Client: The target is the T9SS type A sorting domain-containing protein from a Saprospiraceae bacterium: MPLSVEKNLIINGKLIIYPNPASNEIYIKNYFGPISVFDQLSRNCLKTEGNSVDLSELPNGLYLVKTSVGIGKIILNR

The starting antibody Fv is: VH: QVQLKESGPGLVAPSQSLSITCTVSGFSLTDYGINWVRQPPEKGLEWLGMINWFGNTYYNSALKSRLSITKDNSKSQVFLKMNSLQTDDTARYYCAMGDDSGGFDYWGQGTLVTVSA VL: NIMMTQSPSSLAVSAGEKVTMSCKSSQSLLQKGYINENVAWYQQKPGQSPKLLIYWVSNRASGVPDRFTGSGSGTDFTLTINSVQTEDLAVYYCHQSKGLPTFGGGTKLEIK

Structure prediction before any mutation:
């Protein structure tokens, strides 16, 4: 898929976060900046800066990933 | 800017039900959870329960049988219902939200509920 | 539920003095995979809603003066006000959210 097609998919207003489902680390496509991760109790469990987050120590479940440009939802399943 | 505001009945008779609405602005209920906390006069804070960003609820175990939390994402409203009120349920009731911290960054002003015959 | 026990229940100090208050949890708040323990401190001035002061044990919330410091680990947590000001008159609550959230009973600070 060419990069121009991926940019059009991003225009639909969602962060592209991969892999999803995740097992260890996630990456945010075309992003560098603050990243916060929230669990199902809406607890802020991780805060970092960059384009990736290490989730290897978190329990399996649903998470919100919040950035300065949008919010994404991921499944952690190991 | 994030805002939360509670709206409740003021005065409620014993054995009746309490309904309080938390109206929020500046964020979406599909992205943040809402917590309910109460404070009896001259006493400490007690967490009641919460509804998370995808609609699951969690309750204080001591009060769980009397509590129900629901929301309407499109109206930006969260609803607290508590059954079988007694005079010791008299308190100021708050809704609160955590943003980028491990705590509750934003609180409403609270609404006083008095349970009196 | 995880209980939070605060001490002392009240204290009075002169402006400029150092104040230390304690919060102890009924079980360890260490949580694998999380940045730090989910321990917060709130300030509630008379007639006001609670205000977040400290989160993750030791991080100051935005706009909180440097005189407020949090510390601790495991089951023992401390809020310190290095040089108390008259505007610090309030009740201070600790709060854990490793499990379902619970608050400590509060420490009332008076300035003499």
């Amino acid at each position: 898929m060419p990069l121009s097609v991926e940019k059009n998919l991003i225009i639909n207003g969602k962060l592209i976060i991969y892999p999803n489902p995740a097992s260890n680390e996630i990456y945010i496509k075309n992003y560098f900046g603050p990243i916060s991760v929230f669990d199902q109790l809406s607890r802020n469990c991780l805060k970092t800066e960059g384009n990736s987050v290490d989730l290897s120590e978190l329990p399996n479940g649903l998470y919100l990933v919040k950035t300065s440009v949008g919010i994404g939802k991921i499944i952690l399943n190991r | 800017q994030v805002q939360l505001k509670e709206s409740g009945p003021g005065l409620v008779a014993p054995s009746q039900s309490l309904s309080i609405t938390c109206t929020v602005s500046g964020f979406s209920l599909t992205d943040y959870g809402i917590n309910w906390v109460r404070q009896p006069p001259e006493k400490g804070l007690e967490w009641l329960g919460m509804i998370n960003w995808f609609g699951n609820t969690y309750y204080n175990s001591a009060l769980k049988s009397r509590l129900s939390i629901t929301k309407d994402n499109s109206k930006s409203q969260v609803f607290l219902k508590m059954n079988s009120l007694q005079t010791d349920d008299t308190a100021r009731y708050y809704c609160a939200m955590g943003d980028d911290s491990g705590g509750f960054d934003y609180w409403g002003q609270g609404t006083l509920v008095t349970v009196s015959a | 539920n995880i209980m939070m026990t605060q001490s002392p229940s009240s204290l009075a100090v002169s402006a400029g003095e150092k104040v230390t208050m304690s919060c102890k949890s009924s079980q360890s708040l260490l949580q694998k995979g999380y940045i730090n323990e989910n321990v917060a401190w709130y300030q509630q001035k008379p007639g006001q809603s609670p205000k977040l002061l400290i989160y993750w044990v030791s991080n100051r919330a935005s706009g909180v003066p440097d005189r407020f410091t949090g510390s601790g680990s495991g089951t023992d947590f401390t809020l310190t006000i290095n040089s108390v000001q008259t505007e610090d008159l309030a009740v201070y609550y600790c709060h854990q959210s490793k499990g379902l959230p619970t608050f400590g009973g509060g420490t009332k600070l008076e300035i003499k």

Where is the site?

Consultant: It spans target F38 to K47, E57, L58 and strand residues from L62 to K73, plus K7, L9 and I10. All structures and binding effects here are computed, not measured. Numbering runs sequentially along each chain. The starting Fv has no reliable pose.

Client: What does the opening round, VH G33I with VL I35L, do?

Consultant: It comes out behind in the prediction. These CDR1 substitutions add bulk and move a branch, but neither design docks convincingly, so contacts cannot explain it.

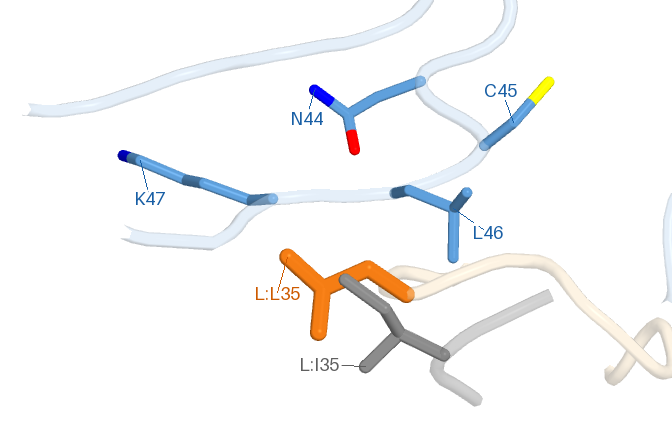
VL I35L near target N44 to K47, with old side chains gray, new ones orange and target residues blue. Throughout, dashed lines are the polar contacts of just the one model drawn; the text counts only contacts that most of the models share.

Client: And VH D31Y with VL N38W?

Consultant: Computed binding is about unchanged. A pose does emerge, with the tyrosine against target L64, I71 and K73 and the tryptophan against R43 to C45, but the design stays as it was.

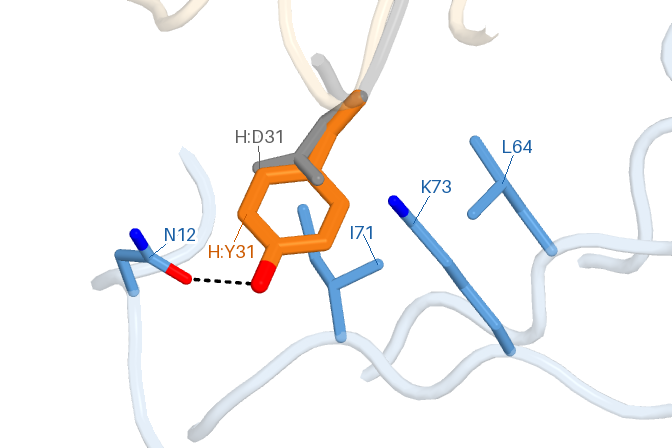
VH D31Y near target L64, I71 and K73, with the old binder laid onto the new pose.

Client: What about VH G33A, W53F and G102D?

Consultant: They are predicted to strengthen binding and are carried forward. In the now defined pose, VH F53 lies against target F38, S42 and L64, a largely hydrophobic patch suited to a phenyl ring. In CDR-H3, D102 meets target R43 and hydrogen-bonds to the N44 backbone, while VH A33 only grazes S42. Credit cannot be divided.

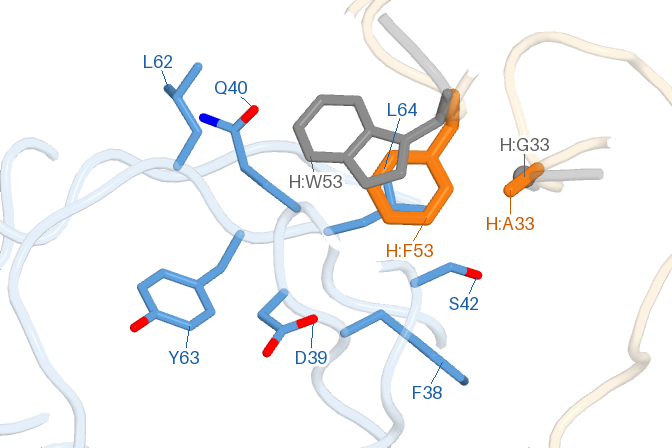
VH W53F and G33A near target F38, S42 and L64.

Client: VH Y58H with VL I35P?

Consultant: Computed binding goes down sharply, and the pose becomes uncertain. In the best design so far, VH Y58 hydrogen-bonds to target Q40 and covers L41, while VL I35 rests on L46 and K47. Histidine offers less hydrophobic surface, and proline may distort CDR-L1.

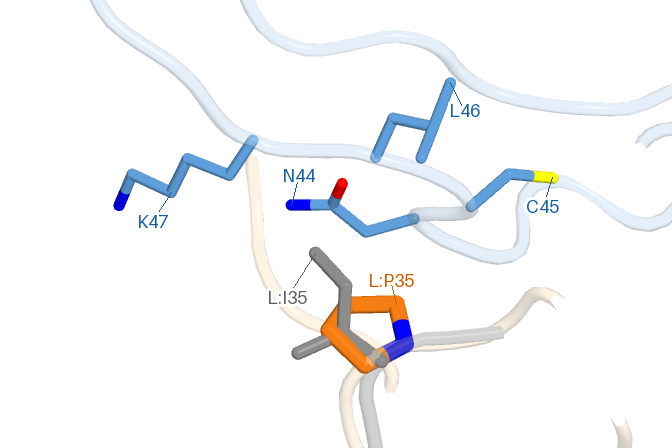
VL I35P near target N44 to K47.

Client: VL Q31D with VL S97E?

Consultant: The prediction is level, so neither stays. VL D31 replaces a hydrogen bond to target R43 with a salt bridge, but E97 remains marginal there, and VL I35 loses target K47.

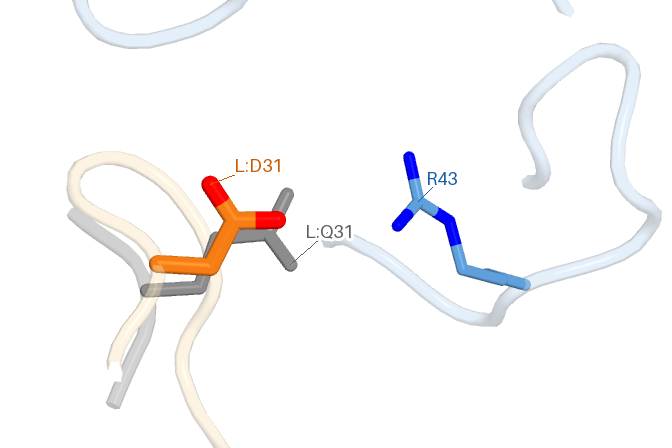
VL Q31D beside target R43.

Client: VH D31Y, Y58R and D102G?

Consultant: This variant is predicted to bind far worse, with no dependable pose. The original residues contact target K66 and I71, Q40 and L41, and R43 and N44, respectively. Three footholds change together, so none takes the blame alone.

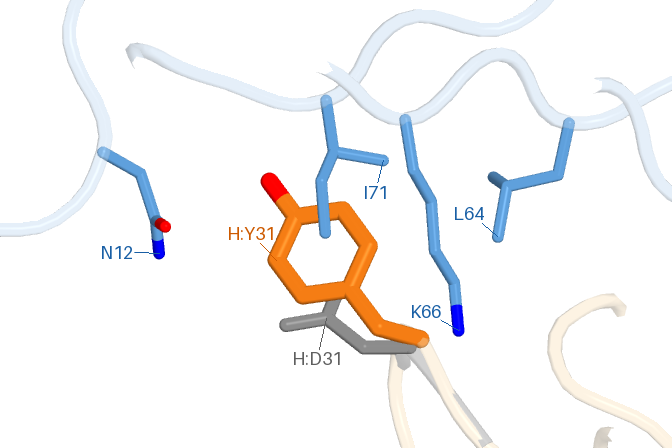
VH D31Y near target L64, K66 and I71, with the variant laid onto the earlier pose.

Client: VH Y58F with VL Y34A and S97A?

Consultant: They are expected to reduce affinity greatly, and docking is again uncertain. VL Y34 hydrogen-bonds to target D39 and R43 and lies against C45 and L58, which alanine could hardly replace. That is a plausible cause, though VH 58 also loses its hydroxyl and VL 97 changes beside R43.

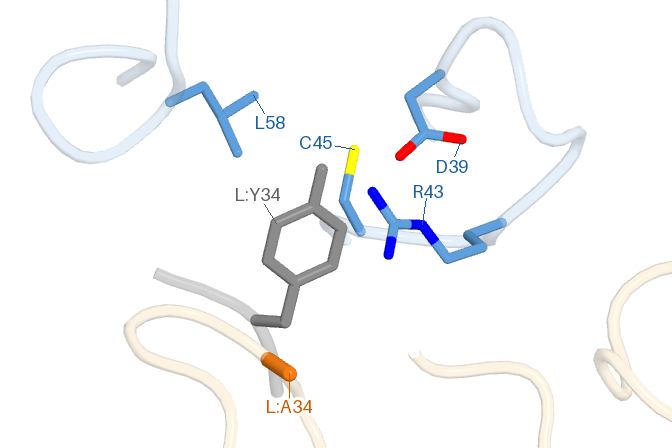
VL Y34A near target D39, R43, C45 and L58, with the variant laid onto the earlier pose.

Client: VH N56Q with VL S97H?

Consultant: This pair comes out ahead in the prediction and joins the best design so far. The longer VH Q56 keeps the hydrogen bond to target Q40 and adds packing, although VH Y58 loses its own bond there. In CDR-L3, where serine only brushes target R43, histidine settles against it and L41 and hydrogen-bonds to the L41 backbone. Extra reach probably helps.

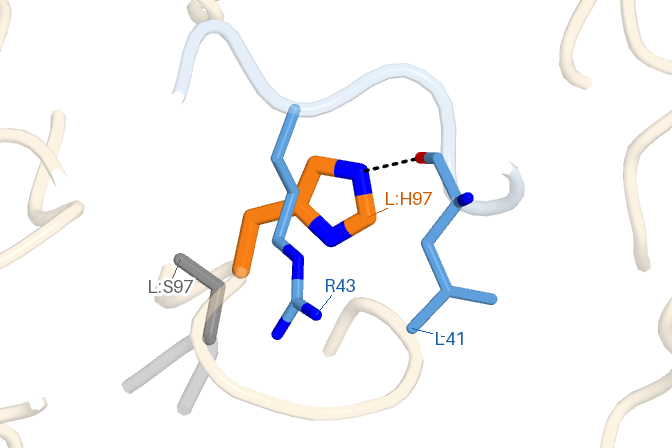
VL S97H beside target L41 and R43.

Client: VH D31S with VL G33S?

Consultant: Computed binding goes up, and both are kept. VH 31 gives up target I71 but retains its backbone hydrogen bond to K66, which needs no acidic side chain. VL S33 gains a hydrogen bond to the target's E57 backbone, where glycine makes only faint contact.

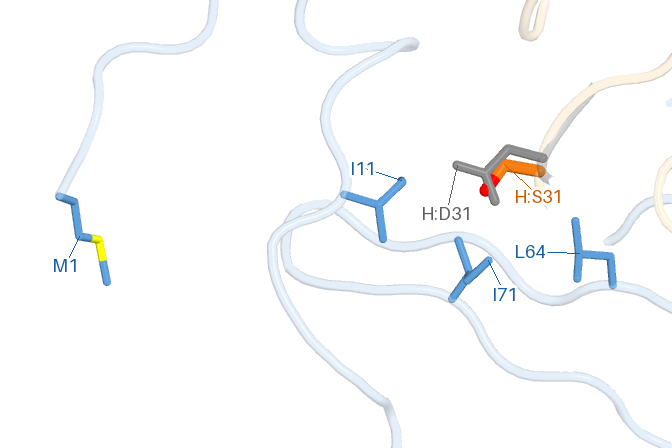
VH D31S near target I11, L64 and I71.

Client: VH Q56N with VL H97S?

Consultant: Reverting these is predicted to weaken binding. The shorter residues merely skim target Q40 and R43, and the hydrogen bonds to Q40 and L41 disappear. That supports the longer pair without separating their contributions.

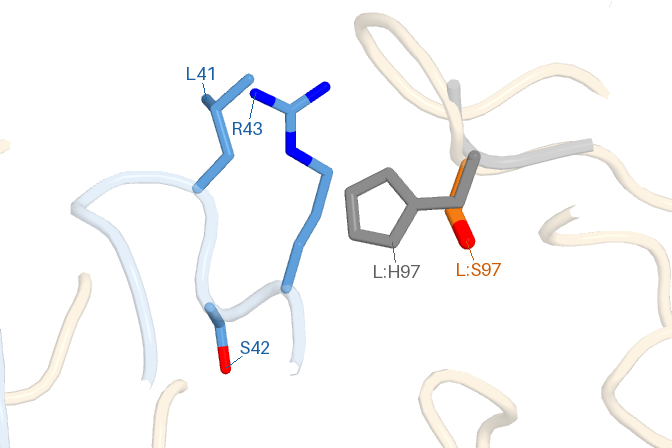
VL H97S near target L41, S42 and R43.

Client: VH Y32F with VL S33G?

Consultant: The round is expected to enhance affinity, giving a new best design so far. Either ring at VH 32 lies against target L9, and the less polar one may suit leucine better. Restoring VL G33 removes the bond to target E57, so that bond appears dispensable. The contacts alone do not explain the gain.

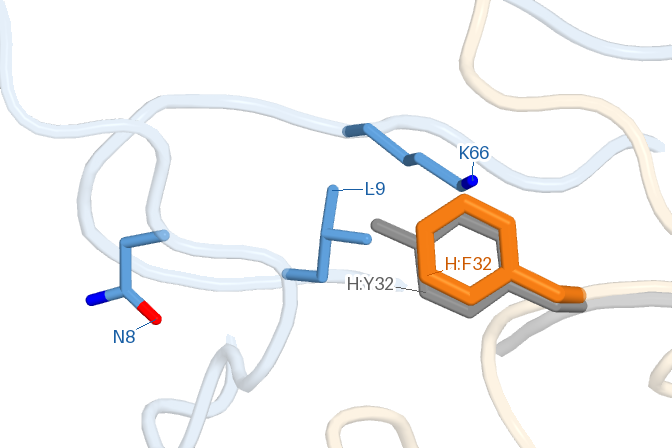
VH Y32F near target N8, L9 and K66.

Client: VH G26N with VH Y58S?

Consultant: The variant is predicted to bind worse. VH 26 stays at the fringe of target L9 and I10, while serine at VH 58 loses Q40 and scarcely reaches L41. The missing ring is the likelier cause, despite VL Y34 gaining contact with target D39.

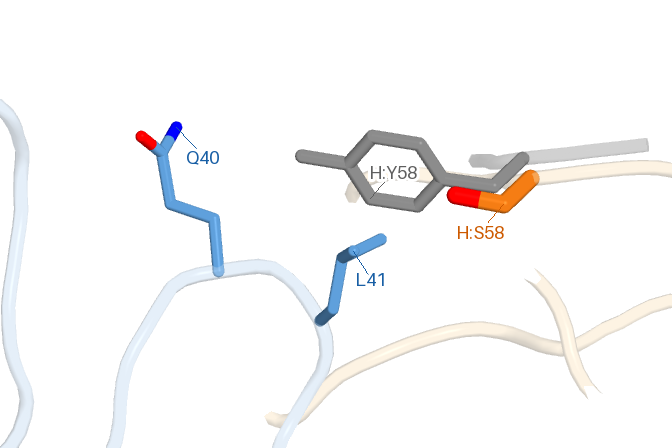
VH Y58S near target Q40 and L41.

Client: VH S101G with VL G99A?

Consultant: Predicted binding holds steady, and neither is adopted. VH 101 makes no lasting contact, and VL 99 only grazes target R43 either way. VH D100 loses target F38 and its salt bridge to K66, without an evident penalty.

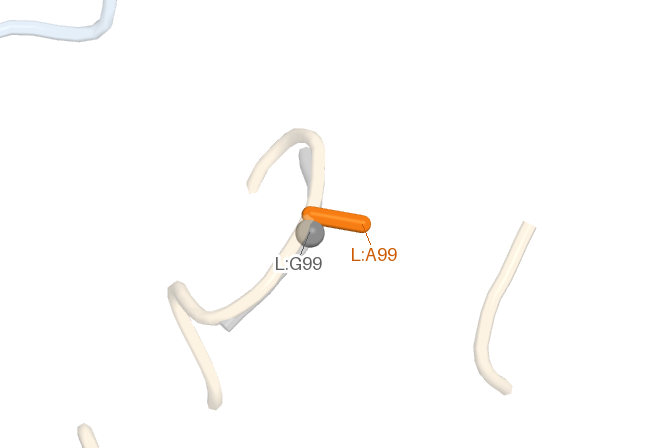
Close-up of VL G99A, with no target residue near enough to draw.

Client: VL A61D with VL G99A?

Consultant: The prediction shows no real change, so these are left out. VL 61, in CDR-L2, stays off the interface, and VL 99 remains peripheral.

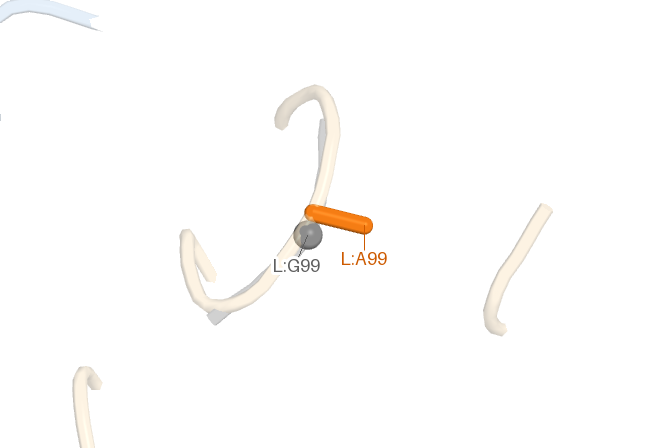
VL G99A in close-up, with no target residue within drawing range.

Client: VH Y58W with VL N38Y?

Consultant: Computed binding stays about the same, and the pair is not retained. Tryptophan covers target Q40 and L41 as tyrosine does. VL Y38 moves from faint contact to lying against target R43 and bonding to the N44 backbone, but VH F54 loses Q40, perhaps offsetting that.

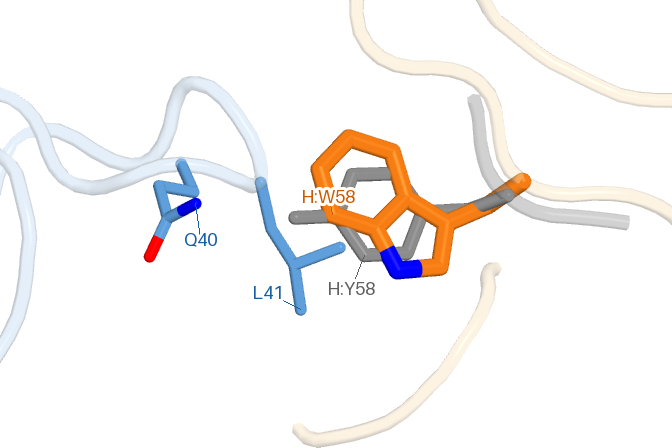
VH Y58W beside target Q40 and L41.

Client: VH F32Y with VH F53W?

Consultant: It comes out far behind in the prediction. VH Y32 leaves target L9, as does VH V2. The larger W53 keeps its neighbors and adds target D39, but VH F54 loses Y63 and L64. Tryptophan may crowd this patch; tyrosine at VH 32 reaches L9 in earlier designs, so its hydroxyl alone seems an insufficient explanation.

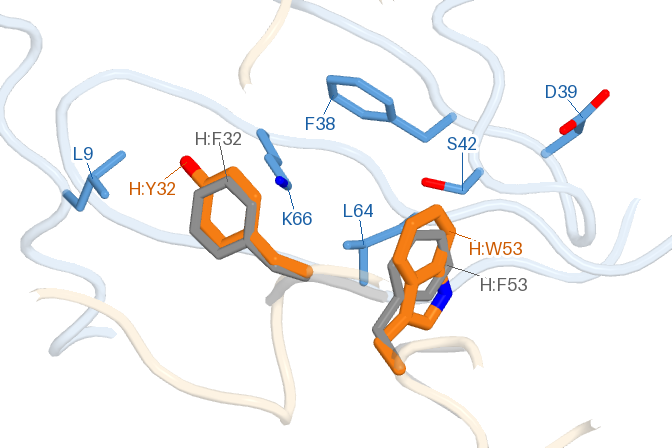
VH F53W and F32Y near target L9, F38, D39, S42 and L64.

Client: Which design is best overall?

Consultant: The one carrying VH D31S, Y32F, G33A, W53F, N56Q and G102D with VL S97H. It has a confident modelled interface and is predicted to bind far better than the start: VH: QVQLKESGPGLVAPSQSLSITCTVSGFSLTSFAINWVRQPPEKGLEWLGMINFFGQTYYNSALKSRLSITKDNSKSQVFLKMNSLQTDDTARYYCAMGDDSDGFDYWGQGTLVTVSA VL: NIMMTQSPSSLAVSAGEKVTMSCKSSQSLLQKGYINENVAWYQQKPGQSPKLLIYWVSNRASGVPDRFTGSGSGTDFTLTINSVQTEDLAVYYCHQHKGLPTFGGGTKLEIK

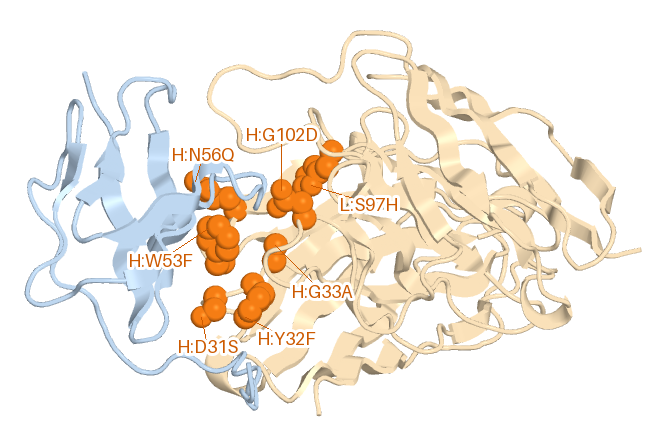
The final complex, with the target pale blue, the binder pale orange and side chains differing from the start as orange spheres.

Client: What does this target want from a binder?

Consultant: The predictions favor phenylalanines at VH 53 and 54 on the hydrophobic strand face around target L64, and at VH 32 among the residues surrounding L9. Along target D39 to N44, they favor side chains that both pack and hydrogen-bond: VH Q56, VH D102, VL Y34 and VL H97. Tyrosine or tryptophan at VH 58 covers target L41, VL I35 meets L46, and VH D99 and D100 pair with K7 and K66.

They disfavor combinations that shorten VH 56 and VL 97, strip the ring from VH 58 or VL 34, put proline at VL 35, or restore VH Y32 and W53. Because substitutions come in groups, each single-position preference is an inference.